# Reading a nanobody's interface with FlhA

The target is the flagellar biosynthesis protein FlhA from Roseburia intestinalis.

Target sequence: MTEYVRQSLKKAISSKYFPANETTSVITLDPKVEQEIMASVKQTEQGAYLTLDPETTKAIMNSVQNEVTKLENMGKTPIVITSPIVRMYFKKLTEDYFKDLIVVSYNEIESNVELQSVGIISRDGDK

Starting nanobody, numbered sequentially rather than by an antibody scheme: DVQLVESGGGLVQPGGSLRLSCAASESIDGFLAMAWYRQGPGEQRELVAVIDYFGEIDYADSVKGRFTISRDNAKNMVYLLMSNLRPEDTAVYYCNRGFFRPWGQGTQVTVSS

In silico complex, binder last:
């Protein structure tokens, strides 16, 4: 499924996760994390998969856990905003462990949506 | 909070060009996206153009082929080059960190009819 199909569903996605007249709290990815994910993509005849090393994977997943916990403690749905090219890989990376995590790309959001960043997914030790 | 200051607006005749500038108070290297929005009289704010840190660009249909967004990370600047301007492009233009608060004061663009 391409990001273009996700863009055609833009209005439905926005109305479901980004209520009108509200500022929605979201989590973003550190650019280095997005770069590491993209660098780890291997294309095969059977599809694409990630080759992140275990140490990097653990660091990212710990960071996701921390940010998800933060939002859940605020009573809010955990939502991560990514670039279009990273979205499906980040969702693939996290979906087995974080089944309720919503992963959307910025081009899936209607222009009238307002966001507030409350956290950044990074490798351990980034502040 | 990052502070964003828009400039470069003004009065221009139809068919003319303007270059808008956006100065950021801190590094924009790590920002997922930078965007230009506009709001015409009595209208809702609309997204005009977006550029992310991978260099991917998207434009509103109404401005494709006429407007060009760019970013200069070394100078913490974002630009909107507007060509072949039309009266319907008249609006206050805002630079923003891709949907995130806060919003600046914007810069007025007026295209005379």
């Amino acid at each position: 499924m391409t990001e273009y199909v996700r863009q055609s569903l833009k209005k439905a996605i926005s109305s479901k996760y980004f209520p009108a007249n509200e500022t929605t709290s979201v989590i973003t990815l550190d650019p280095k994390v997005e770069q590491e994910i993209m660098a780890s993509v291997k294309q095969t005849e059977q599809g694409a998969y990630l080759t992140l090393d275990p140490e990097t994977t653990k660091a990212i997943m710990n960071s996701v856990q921390n940010e998800v916990t933060k939002l859940e403690n605020m009573g809010k749905t955990p939502i991560v905003i990514t670039s279009p090219i990273v979205r499906m890989y980040f969702k693939k990376l996290t979906e087995d462990y974080f089944k309720d995590l919503i992963v959307v790309s910025y081009n899936e959001i209607e222009s009238n949506v307002e966001l507030q960043s409350v956290g950044i997914i990074s490798r351990d030790g980034d502040k | 909070d990052v502070q964003l200051v828009e400039s470069g607006g003004g009065l221009v005749q139809p068919g003319g060009s303007l270059r808008l500038s956006c100065a950021a108070s801190e590094s924009i290297d790590g920002f997922l996206a930078m965007a230009w929005y506009r709001q015409g009289p009595g209208e809702q704010r609309e997204l005009v153009a977006v550029i992310d840190y991978f260099g991917e660009i998207d434009y509103a249909d109404s401005v494709k082929g006429r407007f060009t967004i760019s970013r200069d990370n070394a100078k913490n600047m974002v630009y909107l080059l507007m060509s072949n301007l039309r009266p319907e492009d008249t609006a206050v233009y805002y630079c923003n960190r891709g949907f995130f608060r806060p919003w600046g004061q914007g810069t007025q663009v007026t295209v005379s009819s």

Every structure and outcome here is a computed prediction, with nothing measured in a lab.

## CDR1 and the surface around target Tyr106

The first candidate, p.Ala33Trp, is likely a large setback for predicted binding. In the starting design, the binder's small Ala33 rests against target Tyr106. With tryptophan there, the nanobody cannot be placed on the target with confidence. The probable reason is that a space suited to a methyl group cannot take an indole ring.

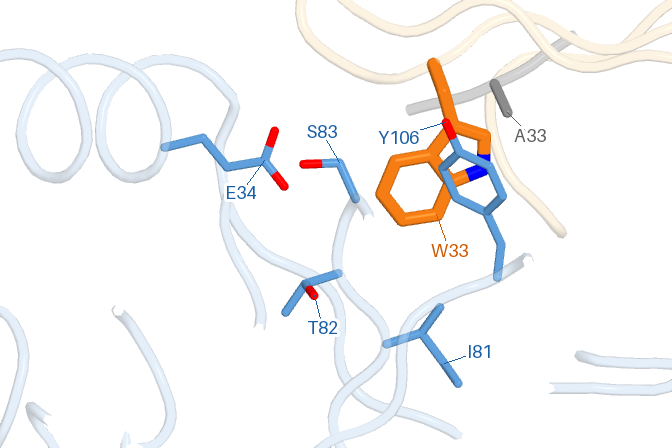
The p.Ala33Trp site near target Ile81 and Tyr106, with the old side chain gray, the new one orange and target residues blue. Throughout, dashed lines are the polar contacts of just the one model drawn; the description keeps to bonds found in a majority of the models.

If we introduce p.Leu32His, we can expect looser binding. Binder Leu32 lies against target Ile81, Thr82, Ser83 and Tyr106, whereas the histidine variant has no reliable bound arrangement. A flat, polar ring may be a poor substitute for branched hydrocarbon on this partly hydrophobic surface.

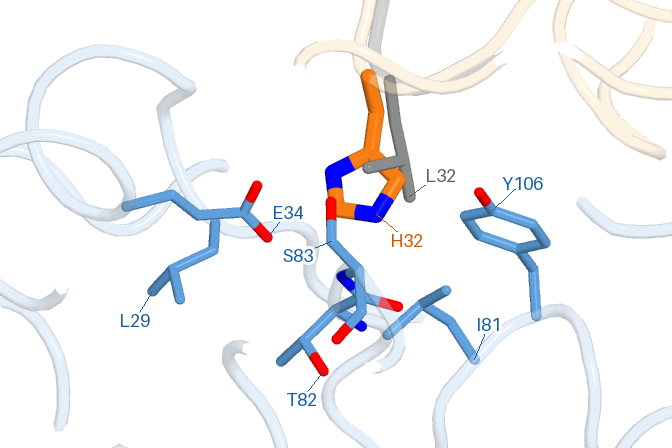
The p.Leu32His site with target Ile81, Thr82, Ser83 and Tyr106.

The p.Gly30Pro variant is predicted to associate far less readily than the starting design. Binder Gly30 only grazes target Pro31, so lost contact hardly explains why the whole complex becomes uncertain. Glycine permits backbone angles that proline forbids, and CDR1 may need that freedom.

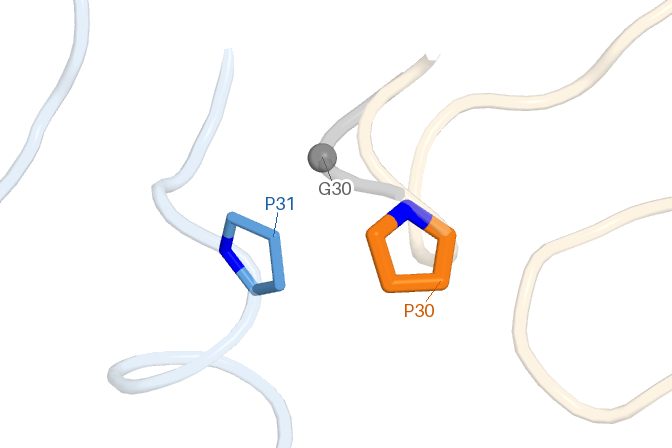
The p.Gly30Pro variant laid onto the earlier pose, beside target Pro31.

## CDR3, CDR2 and the target's strands

Where p.Phe100Tyr is made, predicted affinity drops steeply. Phe100 in CDR3 covers the target's strand residues Val26, Leu115, Gln116 and Ser117. Tyrosine adds only a hydroxyl, yet no convincing complex emerges. That oxygen may lack room, or be buried without a hydrogen-bond partner.

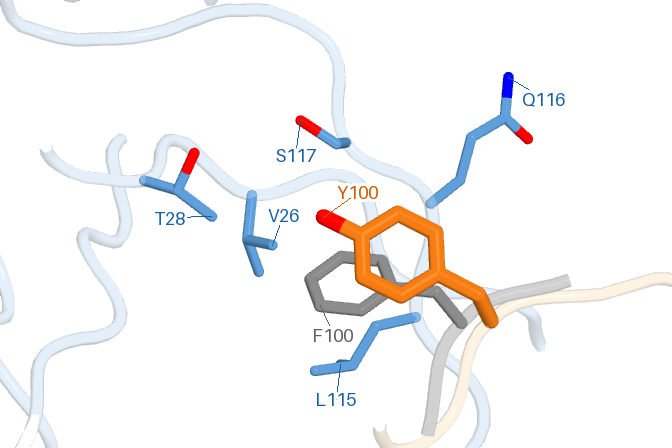
The p.Phe100Tyr variant overlaid on the earlier pose, with target Val26, Leu115, Gln116 and Ser117.

Together, p.Asp52Ser and p.Phe99Asp are predicted to render the binder far less potent. Asp52 in CDR2 hydrogen-bonds to target Tyr106. Phe99 in CDR3 contacts that same tyrosine along with target Ile109, Ser111 and Leu115, and its backbone bonds to that of Leu115. The double mutant's placement is unresolved. Burying a charge among hydrophobic groups could be costly, but neither mutation can be blamed alone. The starting design remains the best so far.

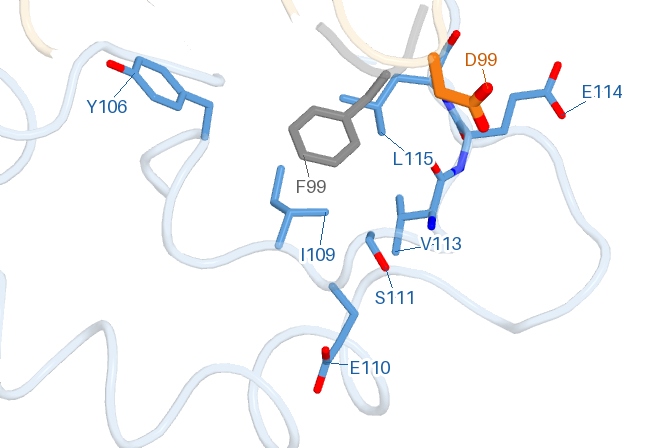
The p.Phe99Asp site overlaid on the earlier pose, with target Tyr106, Ile109, Ser111 and Leu115.

## Around the target helix at Pro31 and Glu34

The mutation p.Tyr53Ala is likely a setback for modelled binding. Tyr53 in CDR2 leans on target Pro31 and Glu34 and hydrogen-bonds to the glutamate. Alanine offers neither the ring nor the hydroxyl, which may be why this candidate has no dependable docking position.

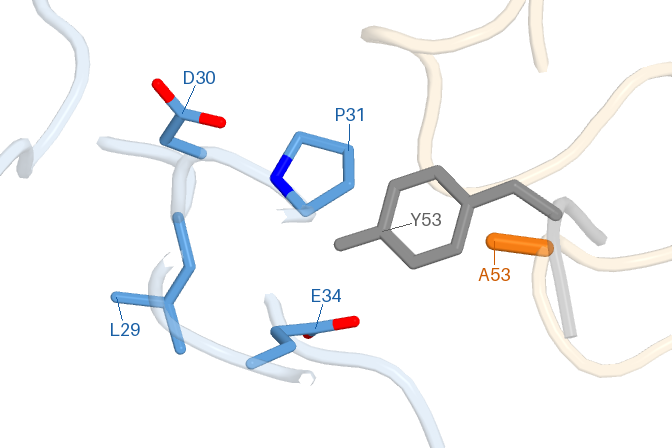
The p.Tyr53Ala site beside target Pro31 and Glu34.

If we introduce p.Val50Leu and p.Tyr53Ser together, we can expect much tighter binding. In CDR2, Val50 touches target Tyr106, but its replacement Leu50 has no consistent partner in this model. Binder Ser53 keeps the contact with target Pro31 and gives up Glu34. Meanwhile, binder Leu32 trades target Ser83 for Thr28 and Glu34.

These contacts do not readily explain so large a gain, although the loops may be settling differently. Since alanine at position 53 fares poorly, smaller is not simply better, and neither mutation can take sole credit. Both are carried forward in the best design so far.

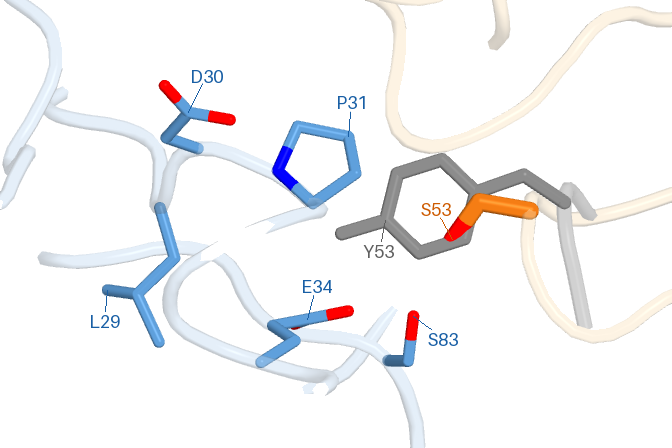
The p.Tyr53Ser site with target Pro31, Glu34 and Ser83.

The p.Leu32Trp variant is predicted to associate less readily than the best design so far. Binder Leu32 now meets target Thr28, Pro31, Glu34 and Thr82, while tryptophan meets Ile81 and Tyr106 instead. The larger ring apparently cannot occupy leucine's place beside the helix, and leucine stays.

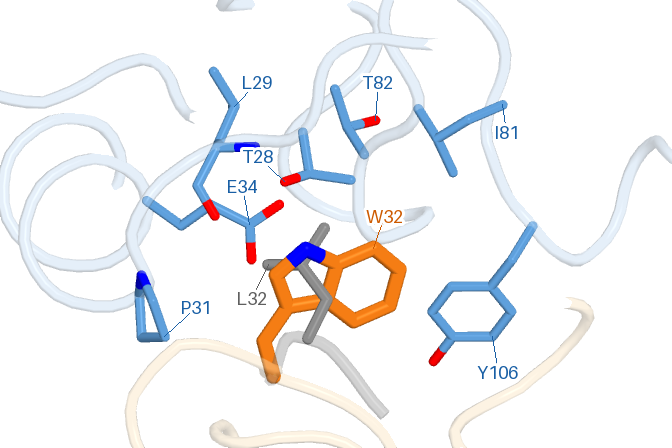
The p.Leu32Trp site among target Pro31, Glu34, Ile81 and Tyr106.

Where p.Ser53His is made, predicted affinity climbs. Binder Ser53 touches only target Pro31. Histidine keeps that contact, reaches target Gln35 and hydrogen-bonds to Glu34. Its compact ring plausibly suits this helix by supplying both a packing surface and a donor for the carboxylate. His53 joins the best design so far.

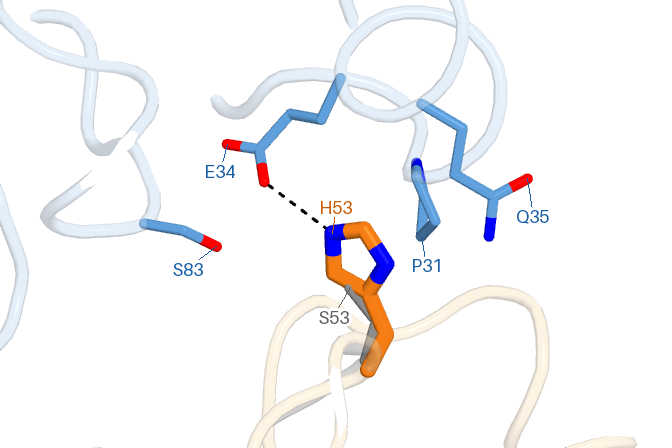
The p.Ser53His site with target Pro31, Glu34 and Gln35.

## The base of CDR3 and the tip of CDR2

The mutation p.Arg97Tyr is expected to render the binder far less potent than the best design so far. Arg97 in CDR3 merely brushes target Ser117, and tyrosine finds no lasting contact. The losses appear nearby: binder Phe99 leaves target Tyr106, and binder Arg101 loses its packing and salt bridge with target Glu114. Arg97, which is retained, may therefore help shape the loop.

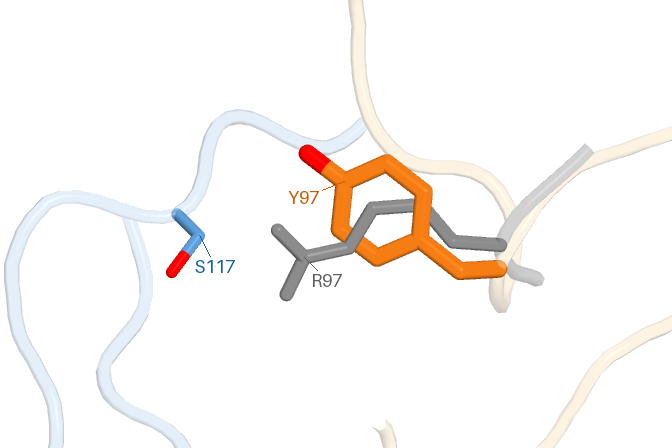
The p.Arg97Tyr site near target Ser117.

The mutation p.Phe54His is likely a step back in predicted binding. Phe54 in CDR2 spreads across target Glu34, Gln35, Met38, Ser83, Ile85 and Val86. Histidine hydrogen-bonds to Glu34 and Ser83 but loses Gln35, Met38 and Val86. The new polar bonds apparently do not repay the lost hydrophobic burial, so phenylalanine stays.

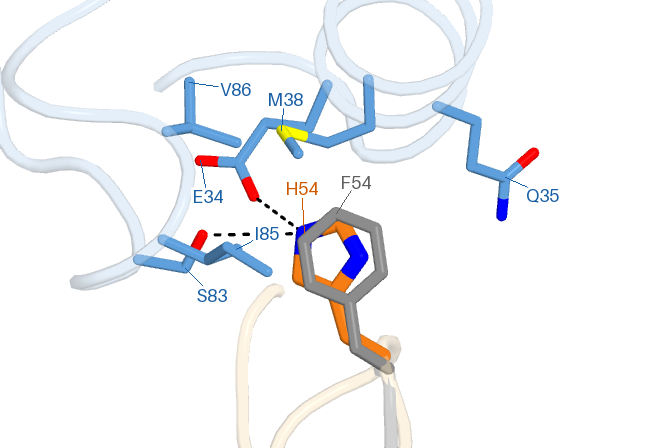
The p.Phe54His site with target Glu34, Met38, Ser83, Ile85 and Val86.

## The packing side chains of CDR1 and CDR3

If we introduce p.Leu32Ile and p.Phe100Ile, we can expect roughly steady binding. Binder Ile32 keeps leucine's contacts with target Glu34, Ile81 and Thr82 and adds Pro31 and Tyr106. Binder Ile100 holds target Leu115, Gln116 and Ser117 but loses Val26 and Thr28. In the framework, Arg45 gains a salt bridge to target Glu114 and Leu47 a backbone hydrogen bond to target Ser111, while binder Phe99 leaves Tyr106. Gains and losses may cancel, and neither mutation is kept.

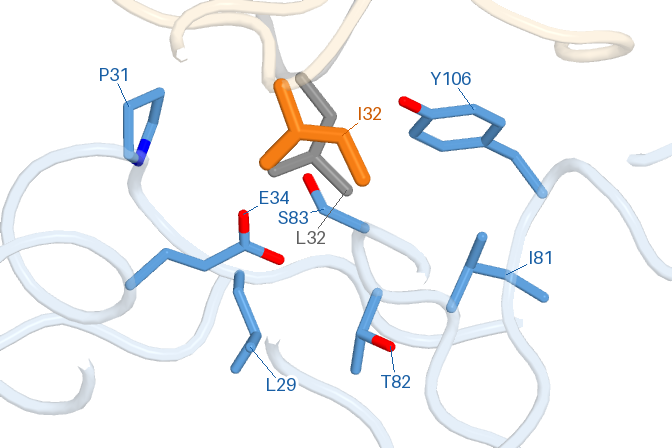
The p.Leu32Ile site of the double mutant, with target Pro31, Glu34, Ile81 and Tyr106.

The variant carrying p.Phe100Trp and p.Arg101Asp is predicted to associate far less readily than the best design so far. Binder Phe100 covers the target's strands, while binder Arg101 touches target Thr23, forms a salt bridge with Glu114 and pairs its backbone with that of Leu115. The mutant yields no trustworthy complex. Tryptophan may crowd the strands and aspartate may repel Glu114, but the effects cannot be separated, and both mutations are dropped.

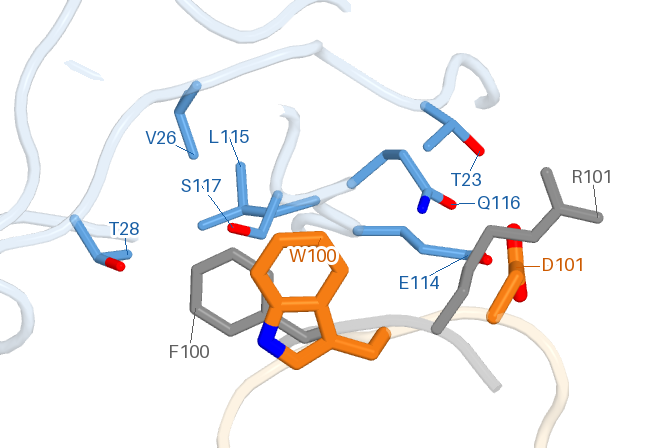
The p.Phe100Trp and p.Arg101Asp variant laid onto the earlier pose, with target Thr23, Val26, Glu114 and Leu115.

Where p.Phe99Trp is made, predicted affinity is about preserved. Binder Trp99 retains phenylalanine's contacts with target Tyr106, Ile109, Ser111 and Leu115, including the backbone pairing. It also reaches target Val113 and hydrogen-bonds to the backbone of Glu110. The site seems to have room for a larger ring, but the extra contacts bring no clear benefit, and the mutation is not adopted.

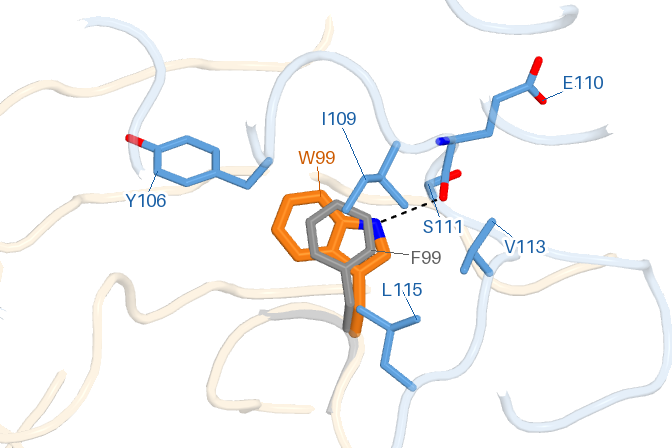
The p.Phe99Trp site with target Tyr106, Ile109, Glu110 and Val113.

The mutation p.Leu32Arg is predicted to render the binder less potent than the best design so far. Binder Leu32 sits against target Glu34, Ile81 and Thr82, whereas arginine only skims these residues and their neighbours. Its charged tip probably favors water over this surface, and leucine is retained.

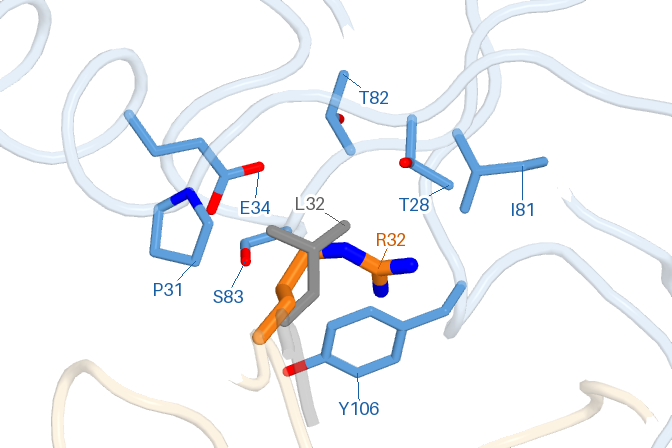
The p.Leu32Arg site with target Glu34, Ile81, Thr82 and Tyr106.

The mutation p.Phe99His is likely an improvement in predicted binding. Binder His99 still contacts target Ile109 and Ser111 and keeps the backbone bond to Leu115, although it gives up phenylalanine's packing against Tyr106 and Leu115. In the framework, Arg45 gains a salt bridge and Trp103 a hydrogen bond, both to target Glu114. The smaller ring may let the framework approach that glutamate. His99 is carried forward.

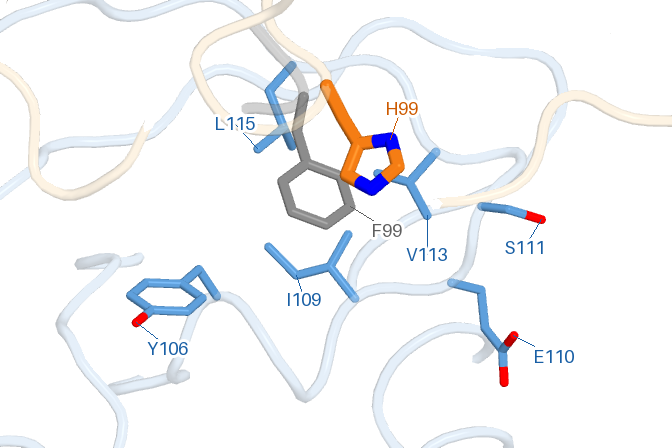
The p.Phe99His site with target Tyr106, Ile109, Ser111 and Leu115.

If we introduce p.Leu32Tyr, we can expect much looser binding. In the best design so far, binder Leu32 touches target Pro31, Glu34, Ile81, Thr82 and Tyr106, and tyrosine keeps only Tyr106. Binder Ala33 loses its own contact with Tyr106, and the framework bonds to target Glu114 disappear. Binder Leu47, His53 and His99 make new contacts with target Ser111, Glu34 and Val113, respectively, suggesting that the ring shifts the whole interface. The mutation is discarded.

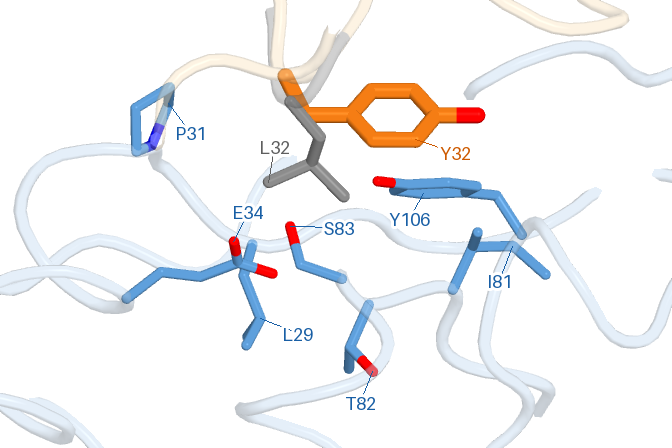
The p.Leu32Tyr site with target Pro31, Glu34, Ile81 and Tyr106.

The p.Leu32Ile variant, now as a single mutation, is predicted to associate about as readily as the best design so far. Like leucine, binder Ile32 meets target Pro31, Glu34, Ile81, Thr82 and Tyr106. Similar size and hydrophobicity seem to matter more here than where the side chain branches. Leucine stays.

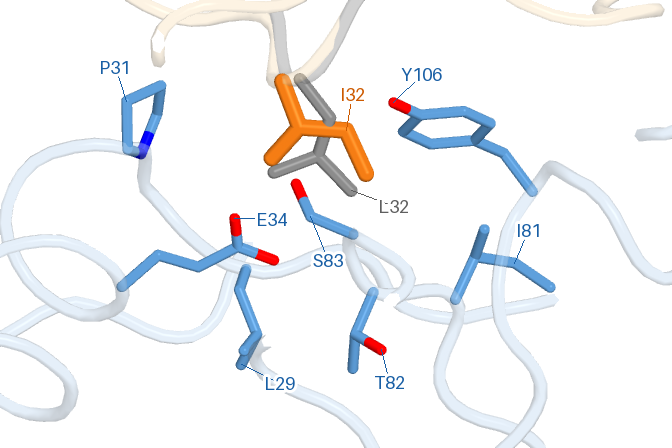
The p.Leu32Ile site with target Pro31, Glu34, Ile81, Thr82 and Tyr106.

## The whole interface

The best design overall carries p.Val50Leu, p.Tyr53His (by way of serine) and p.Phe99His. It is predicted to bind far better than the starting nanobody, with a confidently modelled interface.

Final sequence: DVQLVESGGGLVQPGGSLRLSCAASESIDGFLAMAWYRQGPGEQRELVALIDHFGEIDYADSVKGRFTISRDNAKNMVYLLMSNLRPEDTAVYYCNRGHFRPWGQGTQVTVSS

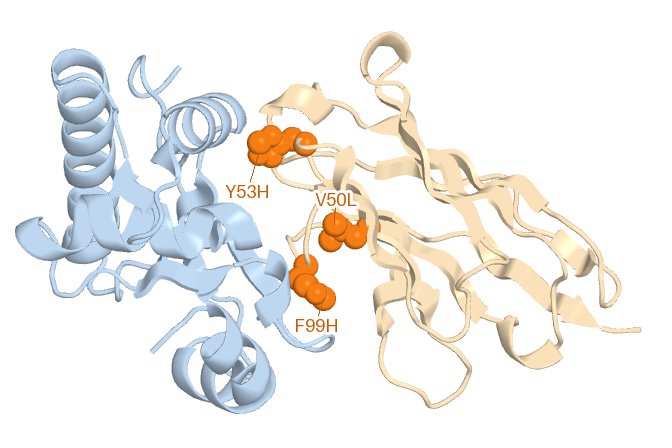
The final complex, with the target pale blue, the binder pale orange and the side chains of binder Leu50, His53 and His99 as orange spheres.

In CDR1, the predictions favor leucine or isoleucine at position 32, beside a small Ala33 and a flexible Gly30. Target Tyr106 is a shared anchor, contacted by binder Leu32, Ala33 and Leu50 and hydrogen-bonded by Asp52, although positions 50 and 52 are never changed alone. In CDR2, they favor histidine at 53, able to bond to target Glu34, and a hydrophobic Phe54 over target Met38, Ile85 and Val86.

In CDR3, they favor backbone pairing with target Leu115 through positions 99 and 101, a compact histidine at 99, phenylalanine at 100 and a retained Arg97. Target Glu114 appears to suit positive or hydrogen-donating partners, such as framework Arg45 and Trp103.

The predictions argue against aromatic rings or arginine at binder position 32, tryptophan at 33, proline at 30, alanine at 53, histidine at 54, and tyrosine at 97 or 100. Aspartate at 99 or 101 and tryptophan at 100 also look risky, though that evidence comes only from paired mutations.